The site on ClpS, the ATP-dependent Clp protease adapter protein of Helicobacter sp. 11S02629-2, posed a problem of mixed chemistry. A binder had to cover hydrophobic side chains on a strand and a helix, find partners for exposed backbone, and accommodate an aspartate and a lysine sitting side by side in a loop. All structures and effects on binding described here came from computational prediction, not laboratory measurement.

Target sequence: MTTNQSEKDEGLLTKNEAQNLKPSLYAVIIFNDNYTTMEFVVNMLMMIFDKDKTEANFIMMHIHTKGEGIGGIYPYDIAEYKLQAARDLAREAKEPLVLEIREVS

Starting nanobody: EVQLVESGGGVVQPGGSLRLSCAASGSTSGIESMAWYRQAPGKQRELVALIYINGETFSADSVKGRFTISRVNAKDTVYLQMNSLRPEDTALYYCYMRRLDGYLVRKYWGQGTLVTVSS

Predicted starting complex, target first:
Amino acid sequence: MTTNQSEKDEGLLTKNEAQNLKPSLYAVIIFNDNYTTMEFVVNMLMMIFDKDKTEANFIMMHIHTKGEGIGGIYPYDIAEYKLQAARDLAREAKEPLVLEIREVS
Amino acid sequence: EVQLVESGGGVVQPGGSLRLSCAASGSTSGIESMAWYRQAPGKQRELVALIYINGETFSADSVKGRFTISRVNAKDTVYLQMNSLRPEDTALYYCYMRRLDGYLVRKYWGQGTLVTVSS
Repeated sequence: MTTNQSEKDEGLLTKNEAQNLKPSLYAVIIFNDNYTTMEFVVNMLMMIFDKDKTEANFIMMHIHTKGEGIGGIYPYDIAEYKLQAARDLAREAKEPLVLEIREVS
Repeated sequence: EVQLVESGGGVVQPGGSLRLSCAASGSTSGIESMAWYRQAPGKQRELVALIYINGETFSADSVKGRFTISRVNAKDTVYLQMNSLRPEDTALYYCYMRRLDGYLVRKYWGQGTLVTVSS
């Protein structure tokens, strides 16, 4: 008599397999540079990333001192939209600011 | 609808410790970040510590090395461990959450928990 393999073979996902089905999130990363003004970064964080002034200043200082920081974390489509909006804002202001999205692991 | 309930405030002597907690309930899917703010009488509300859903944390310079924010993923609870407390840390401490609801960023505040540091 074989053991009841149907319970183990029912195709049930393990906890790890179930977690692999979760939607991925993406962080919008903002890099420091020597040319982009602090005022621009604060305004961009408020306009694009929905930060209030207190939080925007907090994140701006972090980018300045640590070399990079997170503007926000979003599903892919929203992260890409905000990334492009931020790049367009920087281009219009003639700021060389670099941004990217990075998958949250 | 999200509700944030803070607890753990109280009266403590300088040099002491407290741990604040904030429990989130309701429609808590899509959390992007949680934070602790504080407001002393007659002063503007200030950001003390922030944690993103990916676990990255930030602290105000005035509390660096003394305060630690942390989050328990399974419970939607955020903590603020406050060590080496000083009288200037006396304030009403508020829990704050940013949550994604589709394309909308929704923001929630707790009612606050009072921390008093005095001799």

Residues are numbered sequentially along each chain, not by an antibody scheme. Each trial made one substitution in the working design, the best binder predicted up to that point.

## Trial 1: position 54

The first substitution was asparagine 54 to valine, in CDR2, and it lowered the predicted affinity. Asn54 had packed against the target's Ile73 and Val104. Valine kept only Val104, and the binder's neighbouring Ile53 also lost Ile73. New contacts with the target's His62 and Pro75 appeared elsewhere, but apparently did not make up for the looser hold on the strand. Asn54 stayed.

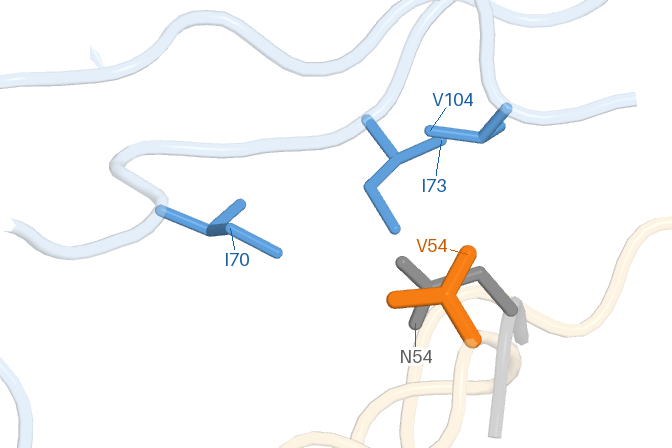
Asparagine 54 (gray) to valine (orange), with the target's Ile70, Ile73 and Val104 in blue. Only one of the repeated predictions is pictured each time, with dashes for its possible hydrogen bonds; a bond that most other predictions lack is treated as absent in the text.

## Trial 2: position 59

Changing serine 59 to leucine, in CDR2, made the binder more potent in the prediction. Both side chains only grazed the target's Phe58, so the contacts did not explain the gain. Leu59 entered the working design.

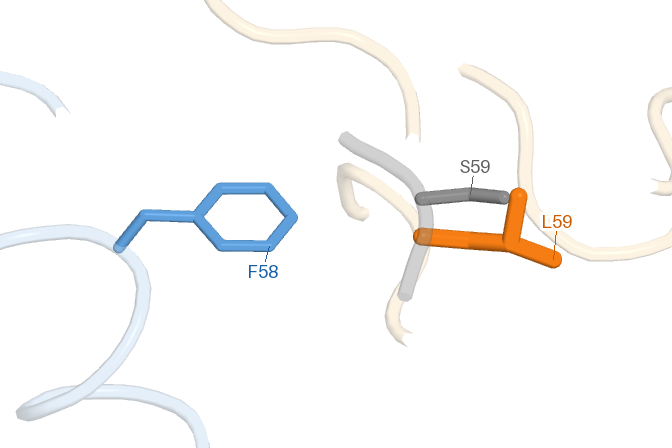
Serine 59 to leucine, beside the target's Phe58.

## Trial 3: position 98

With arginine 98 changed to leucine in CDR3, the binder was expected to bind worse. Arg98 had hydrogen-bonded to the backbone of the target's Phe49 and Asp50 and packed on Lys51, despite their like charges. Leucine removed the charge and the bonds, and only brushed Asp50, Lys51 and Glu55.

Elsewhere, the binder's Tyr52 lost its hydrogen bond to Lys51 and its Leu47 left Glu55, while its Phe58 and Tyr96 gained packing on the helix. The losses seemed to outweigh the gains, and the working design was unchanged.

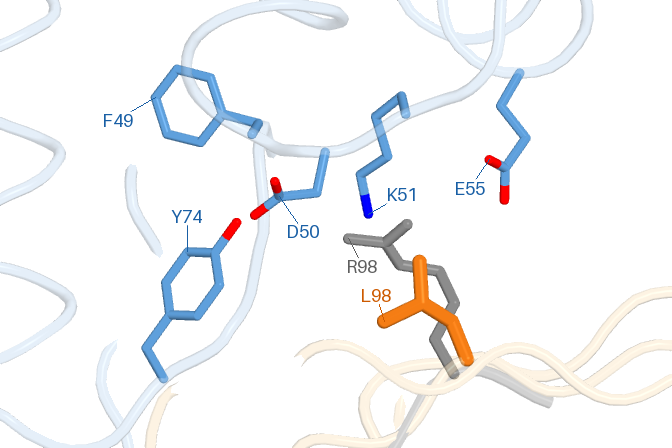
Arginine 98 to leucine, with the target's Phe49, Asp50, Lys51, Glu55 and Tyr74.

## Trial 4: position 52

The tyrosine 52 to glutamate variant was predicted to bind far less strongly. In CDR2, Tyr52 had packed on the target's Ile70 and Ile73 and hydrogen-bonded to Lys51 and the Ile70 backbone. The variant could not be placed reliably on the target. Although glutamate might have paired with the lysine, it probably made a poor substitute for a ring lying against two isoleucines. Tyr52 was kept.

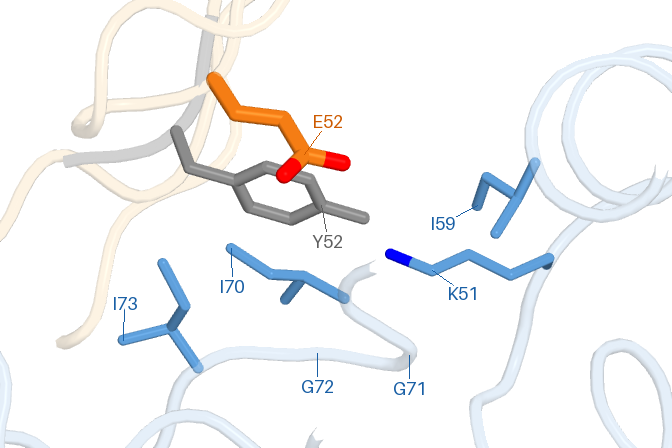
Tyrosine 52 to glutamate, with the target's Lys51, Ile59 and Ile70 through Ile73.

## Trial 5: position 100

Leucine 100 to phenylalanine, in CDR3, reduced the computed affinity. Leucine had rested on the target's Tyr74, whereas phenylalanine lay against Leu25 and Pro75 instead. The larger ring may not have fitted the spot beside Tyr74, and the substitution was dropped.

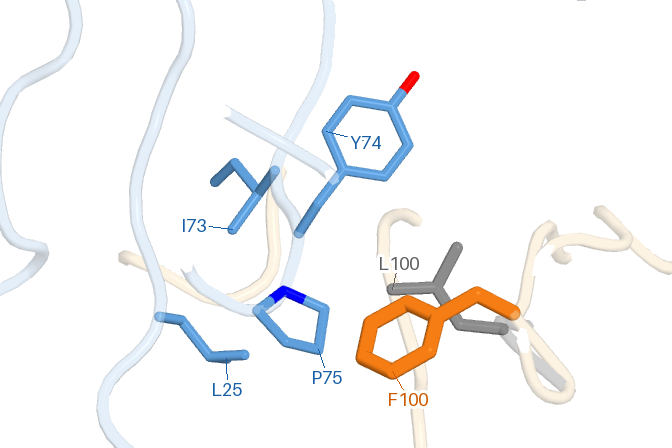
Leucine 100 to phenylalanine, with the target's Leu25, Ile73, Tyr74 and Pro75.

## Trial 6: position 32

Replacing glutamate 32 with phenylalanine, in CDR1, left a binder modelled as far less potent. Glu32 had formed a salt bridge with the target's Lys51, hydrogen-bonded to the Ile73 backbone and packed on that residue. No dependable complex emerged for the variant. A phenyl ring can supply neither polar interaction, which likely accounted for the loss. Glu32 remained.

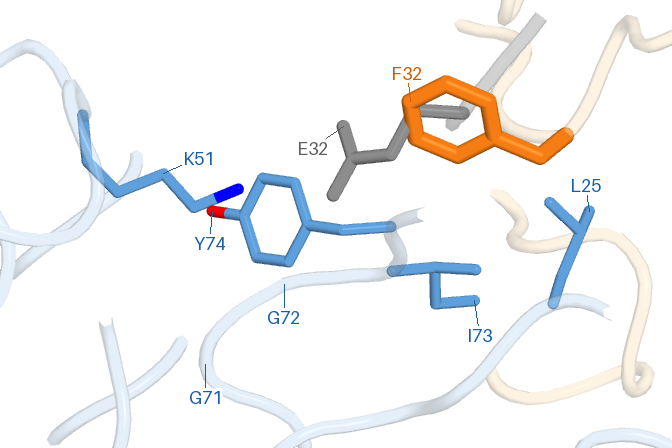
Glutamate 32 to phenylalanine, with the target's Leu25, Lys51 and Gly71 through Tyr74.

## Trial 7: position 105

When valine 105 in CDR3 became arginine, predicted binding was much worse. Valine had packed on the target's Asp50. An acidic neighbour might seem to invite arginine, but the variant's binding mode was too uncertain to interpret. The position may have needed a compact nonpolar group more than a complementary charge, and Val105 stayed.

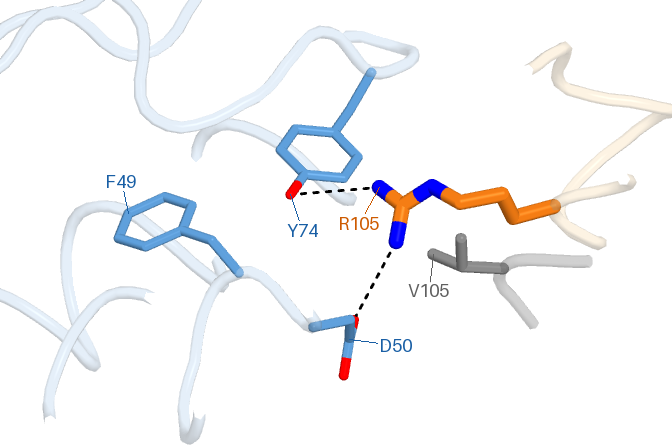
Valine 105 to arginine, with the target's Phe49, Asp50 and Tyr74.

## Trial 8: position 58

The phenylalanine 58 to leucine variant, altered in CDR2, appeared in the model to bind more strongly. The binder's ring had lain against the target's Phe58, His62 and Ile70. Leucine kept the first two and exchanged Ile70 for Ile59, so that its packing was all on the helix. The binder's Leu50 also reached Glu55, while its Tyr52 lost the hydrogen bond to Lys51. A smaller side chain may have let the surfaces settle together more easily. Leu58 was carried forward.

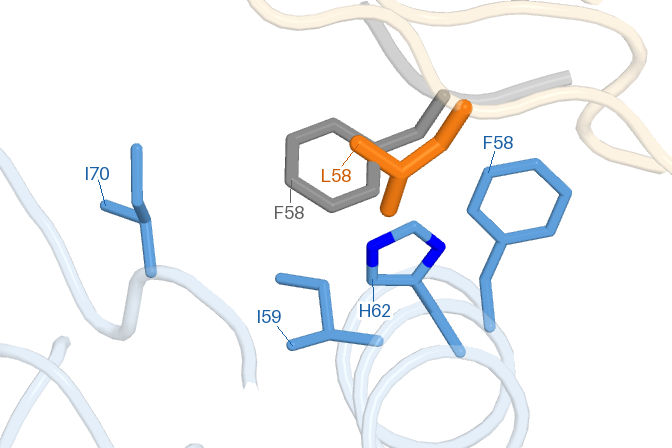
Phenylalanine 58 to leucine, with the target's Phe58, Ile59, His62 and Ile70.

## Trial 9: position 58

Leucine 58 to glycine neither raised nor lowered the predicted affinity appreciably. Glycine gave up the leucine's packing and scarcely reached the target's Phe58 and His62, while the binder's Leu50 switched from Glu55 to that same phenylalanine. This suggested that the earlier gain owed more to shedding the ring than to leucine's own contacts. The working design retained Leu58.

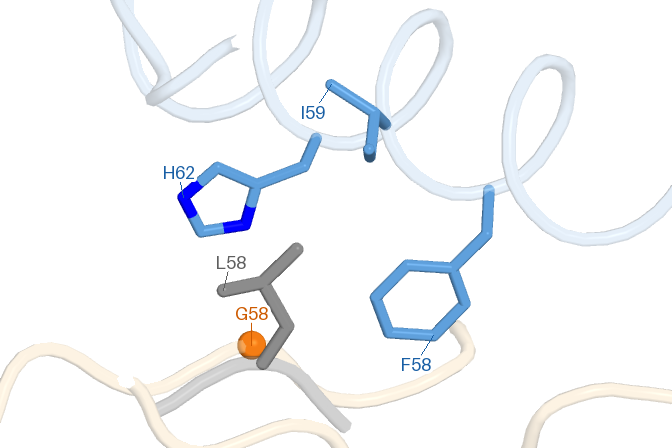
Leucine 58 to glycine, with the target's Phe58, Ile59 and His62.

## Trial 10: position 107

Substituting lysine 107 to tyrosine, in CDR3, rendered the binder less potent by prediction. Lysine had hydrogen-bonded to the backbone of the target's Asp50, which tyrosine only skimmed. Losing that bond, and a positive charge near an acidic residue, was the likely cost. Lys107 was kept.

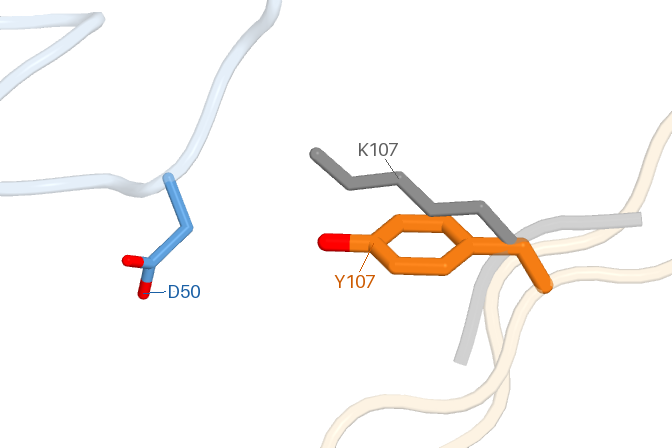
Lysine 107 to tyrosine, beside the target's Asp50.

## Trial 11: position 57

With threonine 57 changed to tyrosine in CDR2, the binder was expected to bind about equally well. Both residues made only marginal contact with the target's His62. A salt bridge appeared between the binder's Arg98 and the target's Glu55 without evident benefit, and the substitution was not adopted.

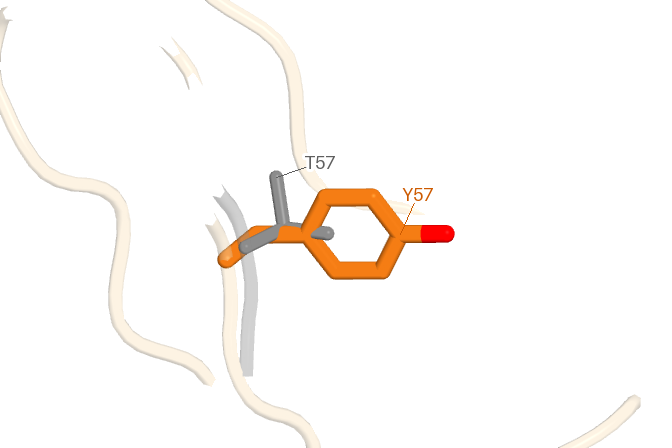
Threonine 57 to tyrosine, with no target residue near enough to be drawn.

## Trial 12: position 98

The arginine 98 to leucine variant, now built on a design containing Leu58, was predicted to bind more strongly than the working design. As in trial 3, it gave up the backbone bonds to the target's Phe49 and Asp50, ended the like-charge contact with Lys51, and only lightly touched its neighbours.

This time, however, the binder's Leu47 held its place, its Tyr52 had no bond to Lys51 left to lose, and its Glu32 gained packing on the target's Gly72. Relief of charge repulsion may therefore have come more cheaply. The two backgrounds differed only at position 58, so that residue evidently changed the value of this substitution. Leu98 joined the working design.

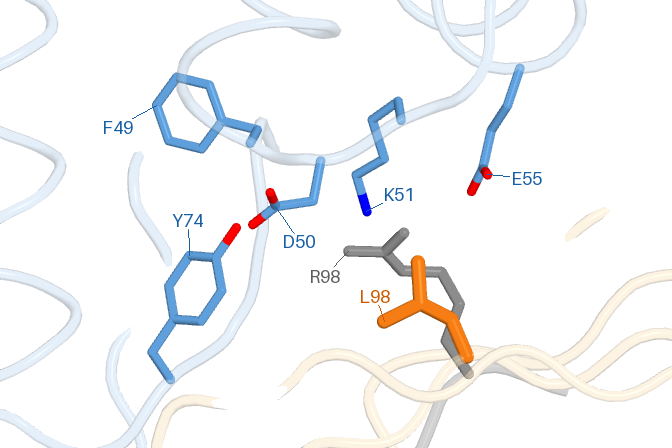
Arginine 98 to leucine, with the target's Phe49, Asp50, Lys51, Glu55 and Tyr74.

## Trial 13: position 105

Valine 105 to threonine sharply lowered the computed affinity. The model found no trustworthy arrangement to compare with valine's packing on the target's Asp50. Threonine is nearly the same shape, with a hydroxyl in place of a methyl, so bulk alone could not explain both this result and arginine's. Nonpolar character seemed to matter, and Val105 remained.

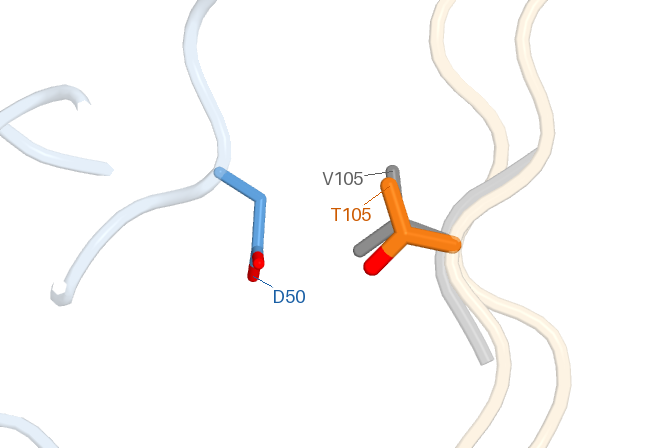
Valine 105 to threonine, overlaid on the earlier design's pose beside the target's Asp50.

## Trial 14: position 98

Changing leucine 98 to glycine made the binder far less potent in the prediction, with no well-defined complex. Leucine's faint contacts with the target's Asp50, Lys51 and Glu55 hardly explained so large a loss. A side chain here may have filled space or supported CDR3, which glycine would leave more flexible. Leu98 stayed.

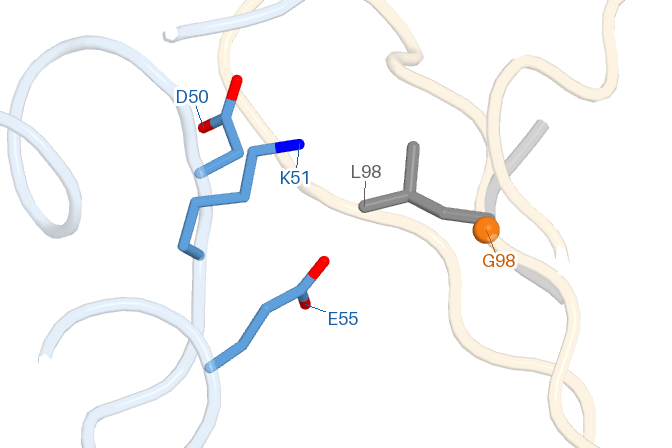
Leucine 98 to glycine, overlaid on the earlier design's pose with the target's Asp50, Lys51 and Glu55.

## Trial 15: position 98

Once leucine 98 was changed to isoleucine, the binder was expected to bind worse. Isoleucine still grazed the target's Lys51 and Glu55 but no longer reached Asp50. Since the two residues are isomers, shape was the probable cause, with branching next to the backbone fitting less well. Leucine was retained.

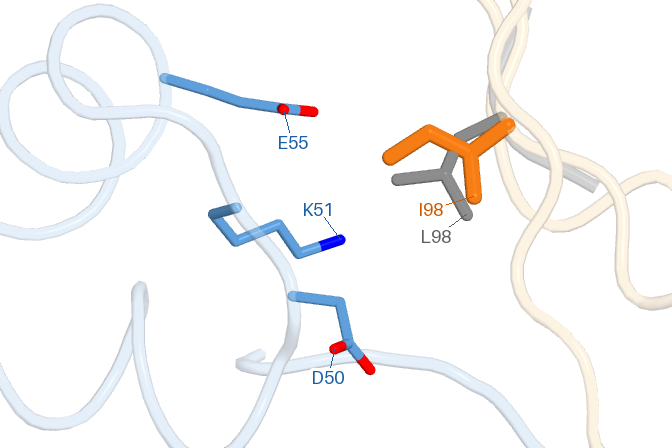
Leucine 98 to isoleucine, with the target's Asp50, Lys51 and Glu55.

## Trial 16: position 56

The glutamate 56 to methionine variant, in CDR2, was modelled as binding about as strongly as the working design. Methionine preserved the packing on the target's Ile70 and added His62. Neither the charge nor the extra contact seemed to matter much, and Glu56 stayed.

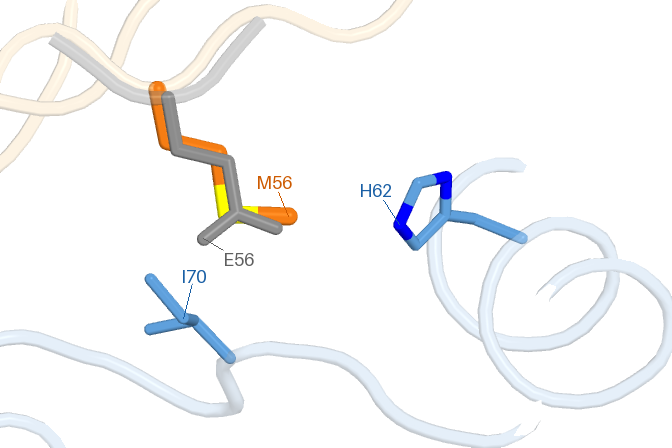
Glutamate 56 to methionine, with the target's His62 and Ile70.

## What the predictions favored

The best design came from trial 12 and carried three substitutions: phenylalanine 58, serine 59 and arginine 98, each to leucine. It was predicted to bind far better than the starting nanobody, with a confidently modelled interface.

Final nanobody: EVQLVESGGGVVQPGGSLRLSCAASGSTSGIESMAWYRQAPGKQRELVALIYINGETLLADSVKGRFTISRVNAKDTVYLQMNSLRPEDTALYYCYMLRLDGYLVRKYWGQGTLVTVSS

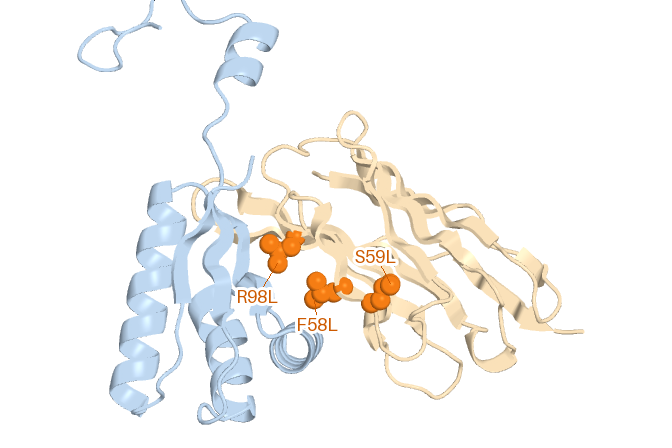
The whole final complex, with the target pale blue, the binder pale orange and the substituted side chains as orange spheres.

Along the target's strand, the predictions favored side chains that combined packing with backbone hydrogen bonds. The binder's Glu32 bonded to Ile73 while pairing with Lys51, and its aromatic Tyr52 covered Ile70 and Ile73 while bonding to the former. The binder's Asn54 and Leu100, on Ile73 and Tyr74 respectively, were preferred to valine and phenylalanine.

At the target's Asp50, the model favored a compact nonpolar residue at binder position 105 and a hydrogen-bonding lysine at 107. Facing the helix, position 58 did better with leucine or glycine than with phenylalanine, and with Leu58 present, leucine was the best residue tried at 98. Leucine was also preferred at 59, for no visible reason, while 56 and 57 tolerated the changes tried.

The changes to avoid, given their large predicted losses, were removing the carboxylate at 32, trading the ring at 52 for an acid, putting a polar or charged residue at 105, and stripping the side chain from 98.